# Nanobody substitutions at the interface with a bacterial HIT domain-containing protein

The target was a bacterial HIT domain-containing protein.

Target sequence: MNQDCIFCKIIAKQIPGKFIQETDDLIVIADIAPKAPIHYLIIPKKHIKNIQSTTDADQAMLGNILLMAKKLSQDLSGSQEFKLVSNNGASVGQSVFHLHVHFLAGKNLHFQV

Starting nanobody: EVQLVESGGGLVQPGRSLTLSCAASGFISRIQVMGWYRQAPGKQRELVAAIDGGETDYADSVKGRFTISRDNAKNSIYLQMNSLRPEDTALYYCARMPLPMLPGGHEVWGQGTQVTVSS

Predicted complex (target, then binder):
Amino acid sequence: MNQDCIFCKIIAKQIPGKFIQETDDLIVIADIAPKAPIHYLIIPKKHIKNIQSTTDADQAMLGNILLMAKKLSQDLSGSQEFKLVSNNGASVGQSVFHLHVHFLAGKNLHFQV
Amino acid sequence: EVQLVESGGGLVQPGRSLTLSCAASGFISRIQVMGWYRQAPGKQRELVAAIDGGETDYADSVKGRFTISRDNAKNSIYLQMNSLRPEDTALYYCARMPLPMLPGGHEVWGQGTQVTVSS
């Protein structure tokens, strides 16, 4: 729990969030400034800065992020296609230093790899 | 509405130091992620340093030479630039990073302060 982290505060219900899903180790919230028709954030409850900071002990939680994306895709009313984007470092666009994965769906997705 | 004003730029010789300041108006200081960016002529704007609470991140080209810091009481962030090189010459911007869960959490940019490293 990091008192200076917005995601930790949302997880602790100290700041309101638009919760889509919550499990023992994850939350899913809606981005209030979406970059796609559907834009969710999949966020581990454990405060970890980025993927580079994970250890082998985080294997189950990391796998659960991908399985949550599967679950979210099943709830889509149109195409079940989506992108997952994880920015791991401020220079590549990480704007909150708590690991999170963007779930992006619908048309007009940002970029191709 | 939040405004960011940078200061402290100037002309400096290689190997010297400079401190940039960014004063902010009307923001929530502890949970806002703040950063310094720079743009050299003909180049894309690039991250220099970012700070989120007590955690920091730096571009590889400045790591070990630059230090970002934050004074919440003064509503300000700083960039200490040591061992300056000619390739550090750029317009330096202070920015508030977007926060996806706060109303009004869009990014904010200052107007920039010029740093020129030259003999």

All structures and binding outcomes described here were computed rather than measured.

## CDR3 and the acidic residues of CDR2

Round 1 combined Pro98Gly and Leu99Ser in the nanobody's CDR3 (each chain is numbered sequentially) and ranked about level with the start, which remained the incumbent. A backbone hydrogen bond to target Ser95 was lost and packing on target Ile6 faded. Binder Pro100 gained contact with target Val96, which may have compensated.

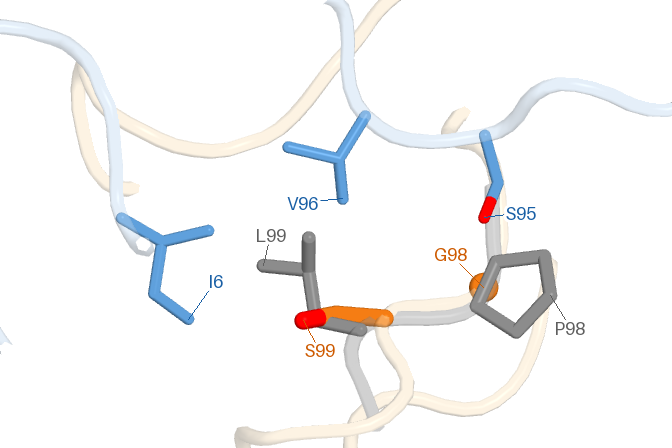
Pro98Gly and Leu99Ser, with old side chains in gray, new ones in orange, and target Ile6, Ser95 and Val96 in blue. These views use one predicted model apiece and draw its polar contacts as dashes; the discussion ignores those that don't recur across predictions.

In round 2, Asp57His in CDR2 ranked far lower. Asp57 had hydrogen-bonded to the backbone of target Ala90 and packed against target Ala90 and Phe97. The variant could not be placed reliably, perhaps because a ring cannot reproduce the small carboxylate's bonding geometry.

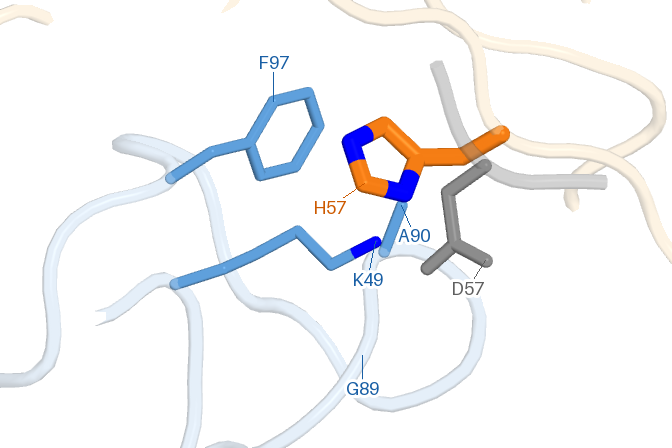
Asp57His beside target Lys49, Ala90 and Phe97.

Round 3 paired Arg30Thr in CDR1 with Glu55Lys in CDR2, for a large predicted loss. Arg30 had only grazed target Asp4, whereas Glu55 had hydrogen-bonded to target His47. No dependable complex emerged. Reversing the charge near target Lys49 was a plausible cause, though it was not tested alone.

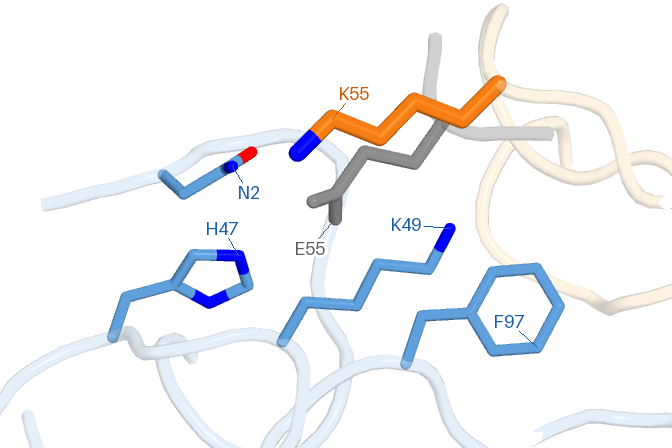
Glu55Lys beside target His47, Lys49 and Phe97.

Asp57Tyr, in round 4, was far less likely to bind, by the model. Like histidine, tyrosine left the binding geometry uncertain, suggesting that the site beside target Ala90 suited a compact hydrogen-bond acceptor better than an aromatic ring.

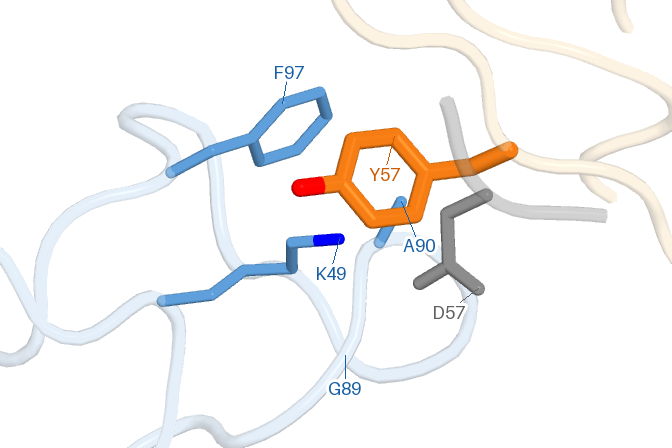
Asp57Tyr beside target Gly89, Ala90 and Phe97.

Round 5 introduced Ile51Trp in CDR2 and Leu99Gly in CDR3, and ranked far lower. Ile51 had scarcely reached target Phe97, while Leu99 had rested on target Ile6. Tryptophan may have crowded its loop, or glycine loosened CDR3, but there was no trustworthy structure to distinguish these possibilities.

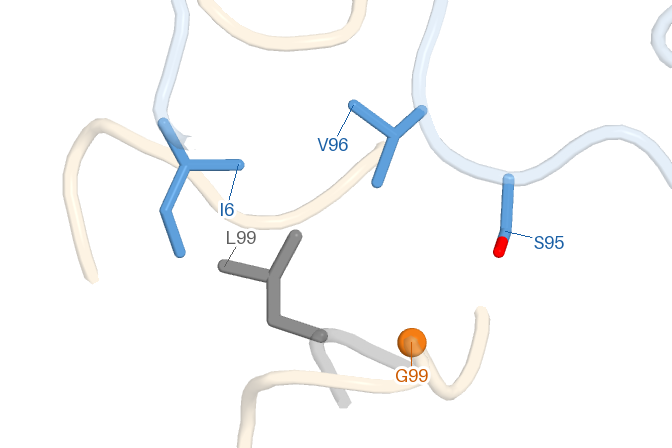
Leu99Gly with target Ile6, Ser95 and Val96.

## The target's N-terminal helix and neighboring Asp4

In round 6, Ile31Phe in CDR1 and Met101Val in CDR3 ranked higher together, and both entered the incumbent. Phe31 kept the contacts with target Asp4, Ile6 and Lys9 and extended them to Cys5 and Ile15. Val101 retained target Ile6 and Ile10 while exchanging Ile29 for Phe7. Fuller nonpolar coverage of the helix probably helped, although neither substitution could be credited separately.

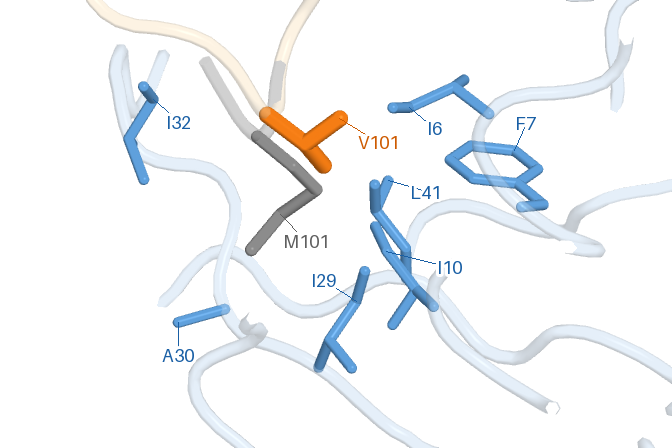
Met101Val among target Ile6, Phe7, Ile10 and Ile29.

Round 7 made Asp52Ser and Gly53Ile in CDR2, which were predicted to destabilize the complex greatly. Ser52 still lay against target Phe97 but lacked aspartate's hydrogen bond to its backbone, and binder Glu55 lost its bond to target His47. New packing between Ile53 and target Asp4 apparently did not repay these polar losses.

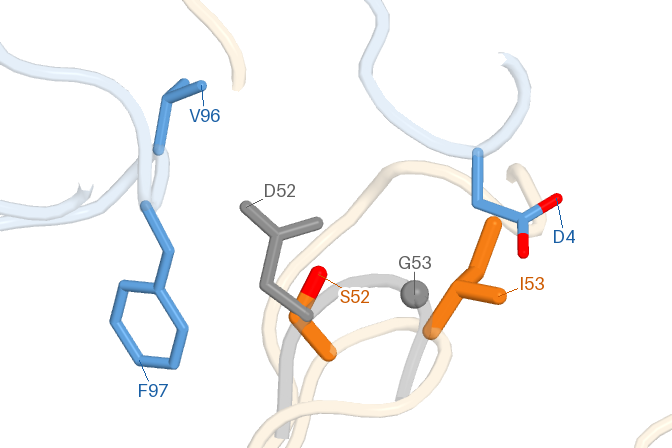
Asp52Ser and Gly53Ile with target Asp4, Val96 and Phe97.

Phe31Asn with Gly53Asp, in round 8, produced a large predicted loss. The model found no convincing arrangement. Small, polar asparagine was unlikely to replace the ring's broad contact around the target helix, and aspartate added bulk and like charge near target Asp4.

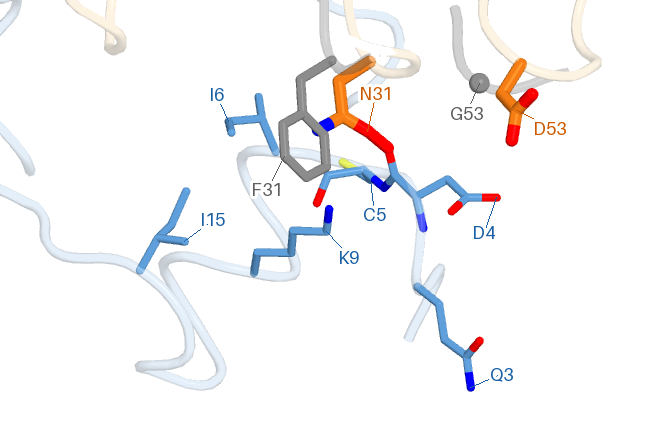
Phe31Asn and Gly53Asp with target Asp4, Ile6, Lys9 and Ile15.

Round 9 tested Gly53Lys and Leu99Lys, and the pair ranked far lower. Although Lys53 might have complemented target Asp4, no reliable complex was obtained. Crowding at binder position 53, or a charge beside the nonpolar target Ile6, could have been responsible.

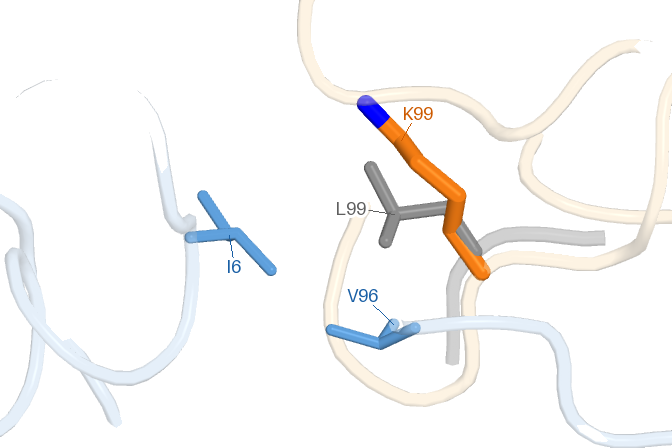
Leu99Lys with target Ile6 and Val96.

In round 10, Gly53Glu alone made the nanobody far less likely to bind, by the model. The glutamate pressed against the similarly charged target Asp4, and binder Asp52 lost its hydrogen bond to the backbone of target Phe97. Repulsion may have contributed, but nonpolar and basic replacements had also accompanied losses, so a need for glycine's small size or backbone freedom was the broader inference.

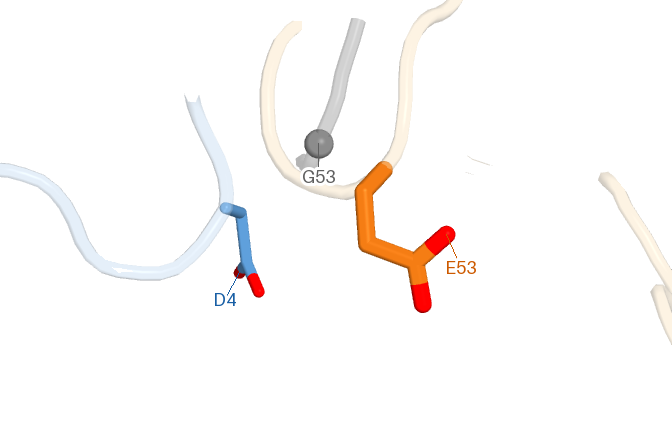
Gly53Glu next to target Asp4.

## CDR3 between the target's helix and Ile32 loop

Round 11 combined Glu55Tyr in CDR2 with Val101Ile in CDR3 and ranked far below the incumbent. Glu55 had bonded to target His47, and Val101 had fitted against target Ile6, Phe7 and Ile10. The variant's placement was uncertain, and the effect of removing the carboxylate could not be separated from that of enlarging the valine.

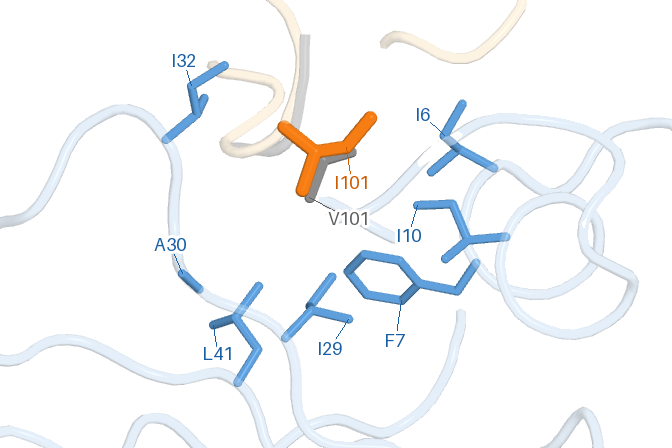
Val101Ile among target Ile6, Phe7, Ile10 and Ile32.

Pro100Gly and Leu102Gly, both in CDR3, gave a large predicted loss in round 12. Pro100 had contacted target Leu41 and formed a main-chain hydrogen bond with target Ile32, which Leu102 only brushed. No well-defined complex resulted, possibly because two glycines removed both nonpolar surface and the rigidity that aligned this bond.

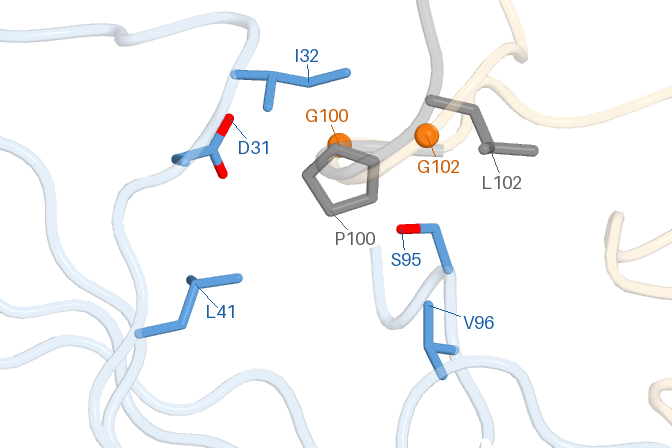
Pro100Gly and Leu102Gly with target Asp31, Ile32 and Leu41.

In round 13, Pro98Arg left the ranking essentially unchanged and was not retained. Arg98 preserved the backbone hydrogen bond to target Ser95 and formed a salt bridge with target Asp31, but it also lay against the positive target Lys35. Attraction and repulsion may have cancelled.

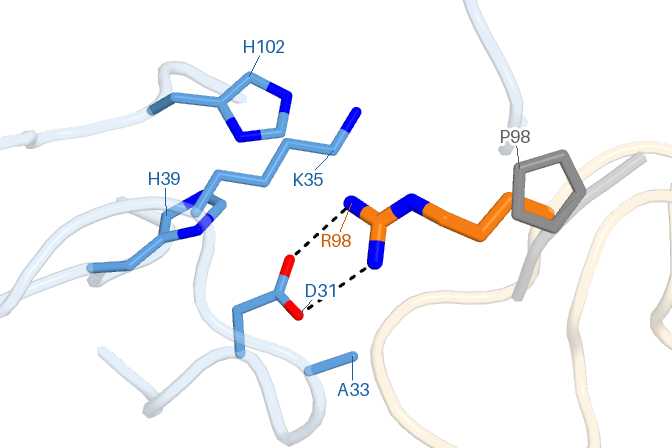
Pro98Arg near target Asp31 and Lys35.

## Around target His47, Ser95 and Phe97

Asp52Ile in CDR2 ranked lower in round 14. Isoleucine maintained contact with target Phe97, but its hydrocarbon side chain could not hydrogen-bond to that residue's backbone. Binder Pro100 also lost its packing on target Leu41. As with serine earlier, touching Phe97 seemed insufficient without the polar bond.

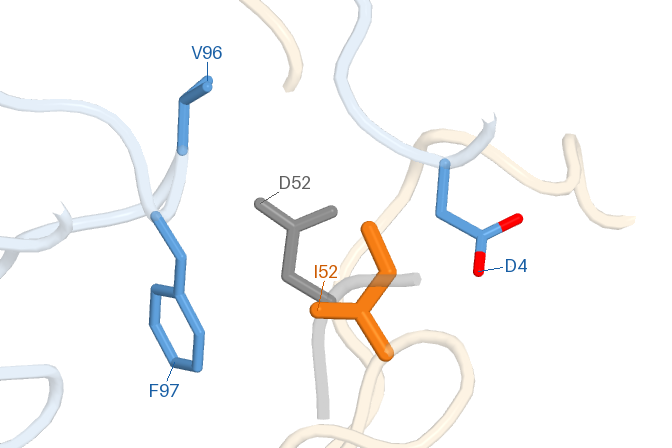
Asp52Ile with target Asp4, Val96 and Phe97.

Round 15 paired Glu55Ile with Leu99Ile and was predicted to destabilize the complex. Ile55 gave up the hydrogen bond to target His47 and settled against target Lys49 and Phe97, while Ile99 kept leucine's contact with target Ile6. A new salt bridge from binder Asp57 to target Lys49 evidently did not make up the difference.

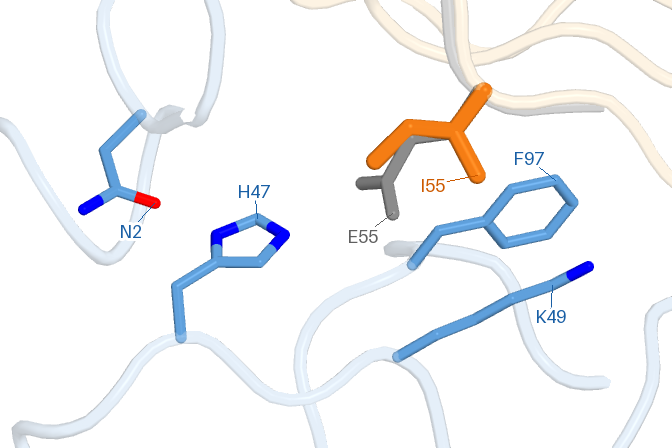
Glu55Ile with target His47, Lys49 and Phe97.

In round 16, Val33Tyr in CDR1 and Gly53Arg in CDR2 ranked far lower. Val33 had sat against target Ser95 and Phe97, and Gly53 close to target Asp4. Both replacements were much larger, so crowding was plausible, but the modelled complex was too uncertain to show it.

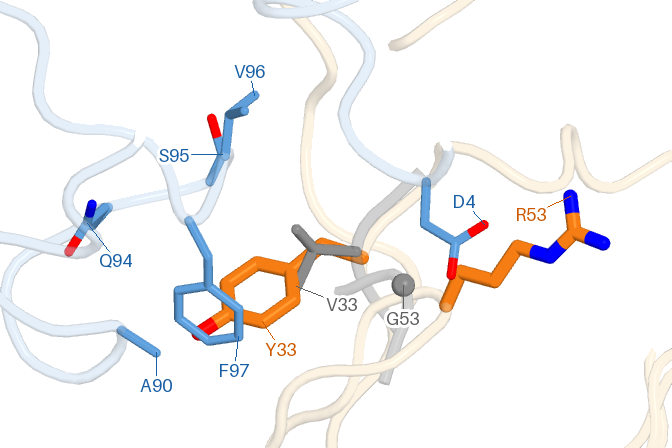
Val33Tyr and Gly53Arg with target Asp4, Ser95 and Phe97.

Round 17 tested Glu55Ile alone, and the predicted loss was large. Isoleucine touched target His47, Lys49 and Phe97 but offered no hydrogen bond, supporting a specific role for glutamate's carboxylate. The milder loss in round 15 suggested that Leu99Ile had softened the effect, although the contacts did not explain how.

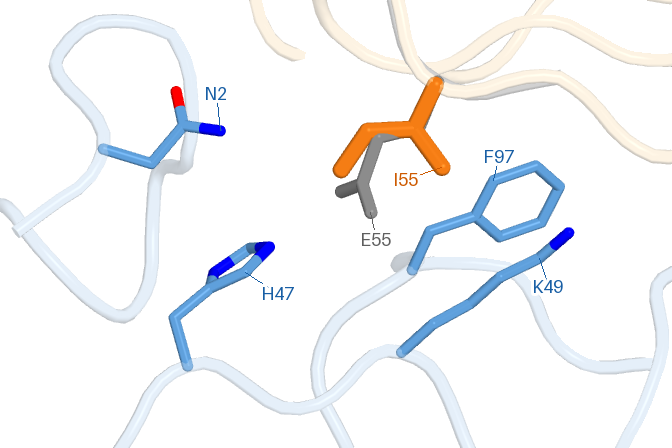
Glu55Ile with target Asn2, His47, Lys49 and Phe97.

Val33Ala, in round 18, was predicted to stabilize the complex and joined the incumbent. Alanine itself hardly reached target Ser95. However, binder Ala50 now met target Phe97, binder Met97 met target Ser95, and the backbone of binder Gly53 hydrogen-bonded to target Asn2. The smaller side chain probably let the surrounding surface seat more closely, consistent with the loss in the round that included tyrosine here.

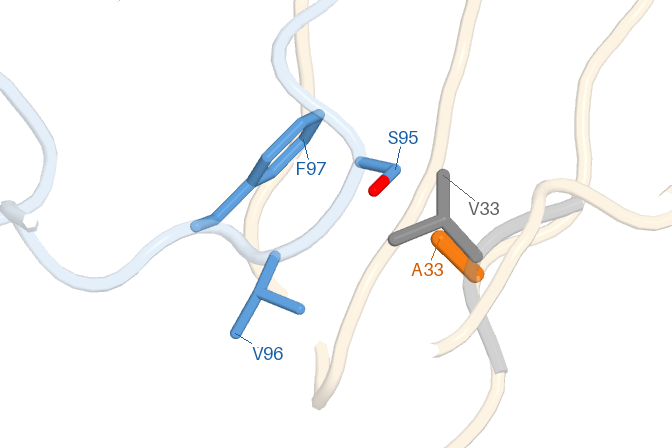
Val33Ala facing target Ser95, Val96 and Phe97.

## CDR1 and CDR3 near target Ile6

Round 19 combined Gln32Asp in CDR1 with Leu99Ser in CDR3 for a predicted gain, and both were retained. Binder position 32 made no persistent target contact before or after. Ser99 gave up packing on target Ile6 and only skimmed target Ile32, while binder Pro98 lost packing on target Ser95. These contacts did not account for the gain.

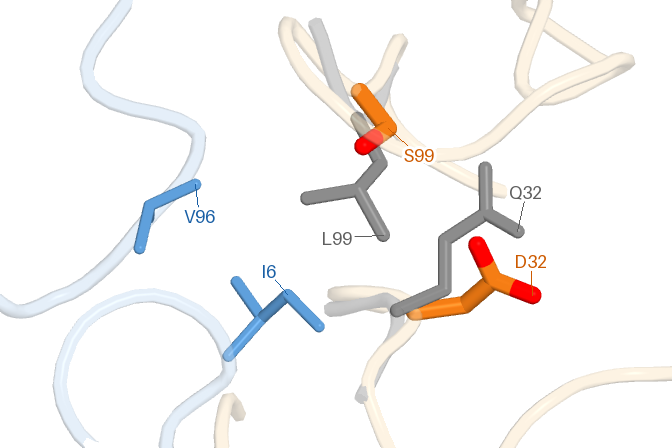
Gln32Asp and Leu99Ser with target Ile6 and Val96.

## The interface as a whole

The best design carried Ile31Phe, Gln32Asp, Val33Ala, Leu99Ser and Met101Val. It ranked far higher than the start, and its interface was predicted with confidence.

Final nanobody: EVQLVESGGGLVQPGRSLTLSCAASGFISRFDAMGWYRQAPGKQRELVAAIDGGETDYADSVKGRFTISRDNAKNSIYLQMNSLRPEDTALYYCARMPSPVLPGGHEVWGQGTQVTVSS

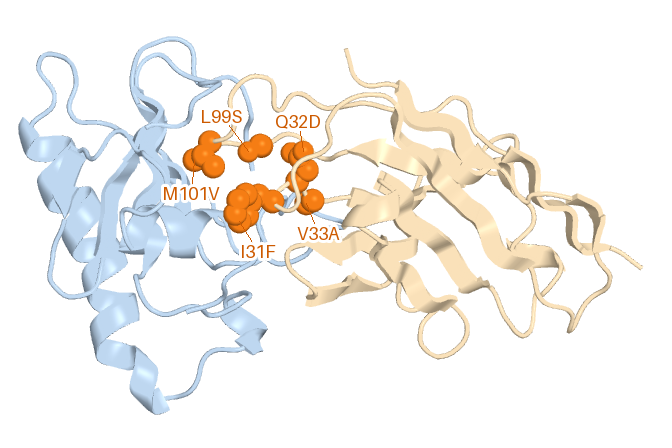
The final complex, with the target in pale blue, the nanobody in pale orange and side chains that differ from the start as orange spheres.

The predictions favored nonpolar coverage of the target's N-terminal helix, supplied by an aromatic residue at binder position 31 together with a compact valine at 101. Binder Pro100 complemented them, packing against target Phe7, Leu41 and Val96 and bonding through its main chain to target Ile32. In CDR2, they favored three carboxylates as hydrogen-bond partners: Asp52 for the backbone of target Phe97, Glu55 for target His47, and Asp57 for the backbone of target Ala90.

Small residues were preferred at binder positions 33 (alanine) and 53 (glycine), whereas 98 and 99 tolerated some variation. The changes to avoid, by the model, were any side chain at 53, rings at 57, nonpolar replacements at 52 or 55, and paired glycines at 100 and 102. Added contact did not compensate for losing a CDR2 hydrogen bond.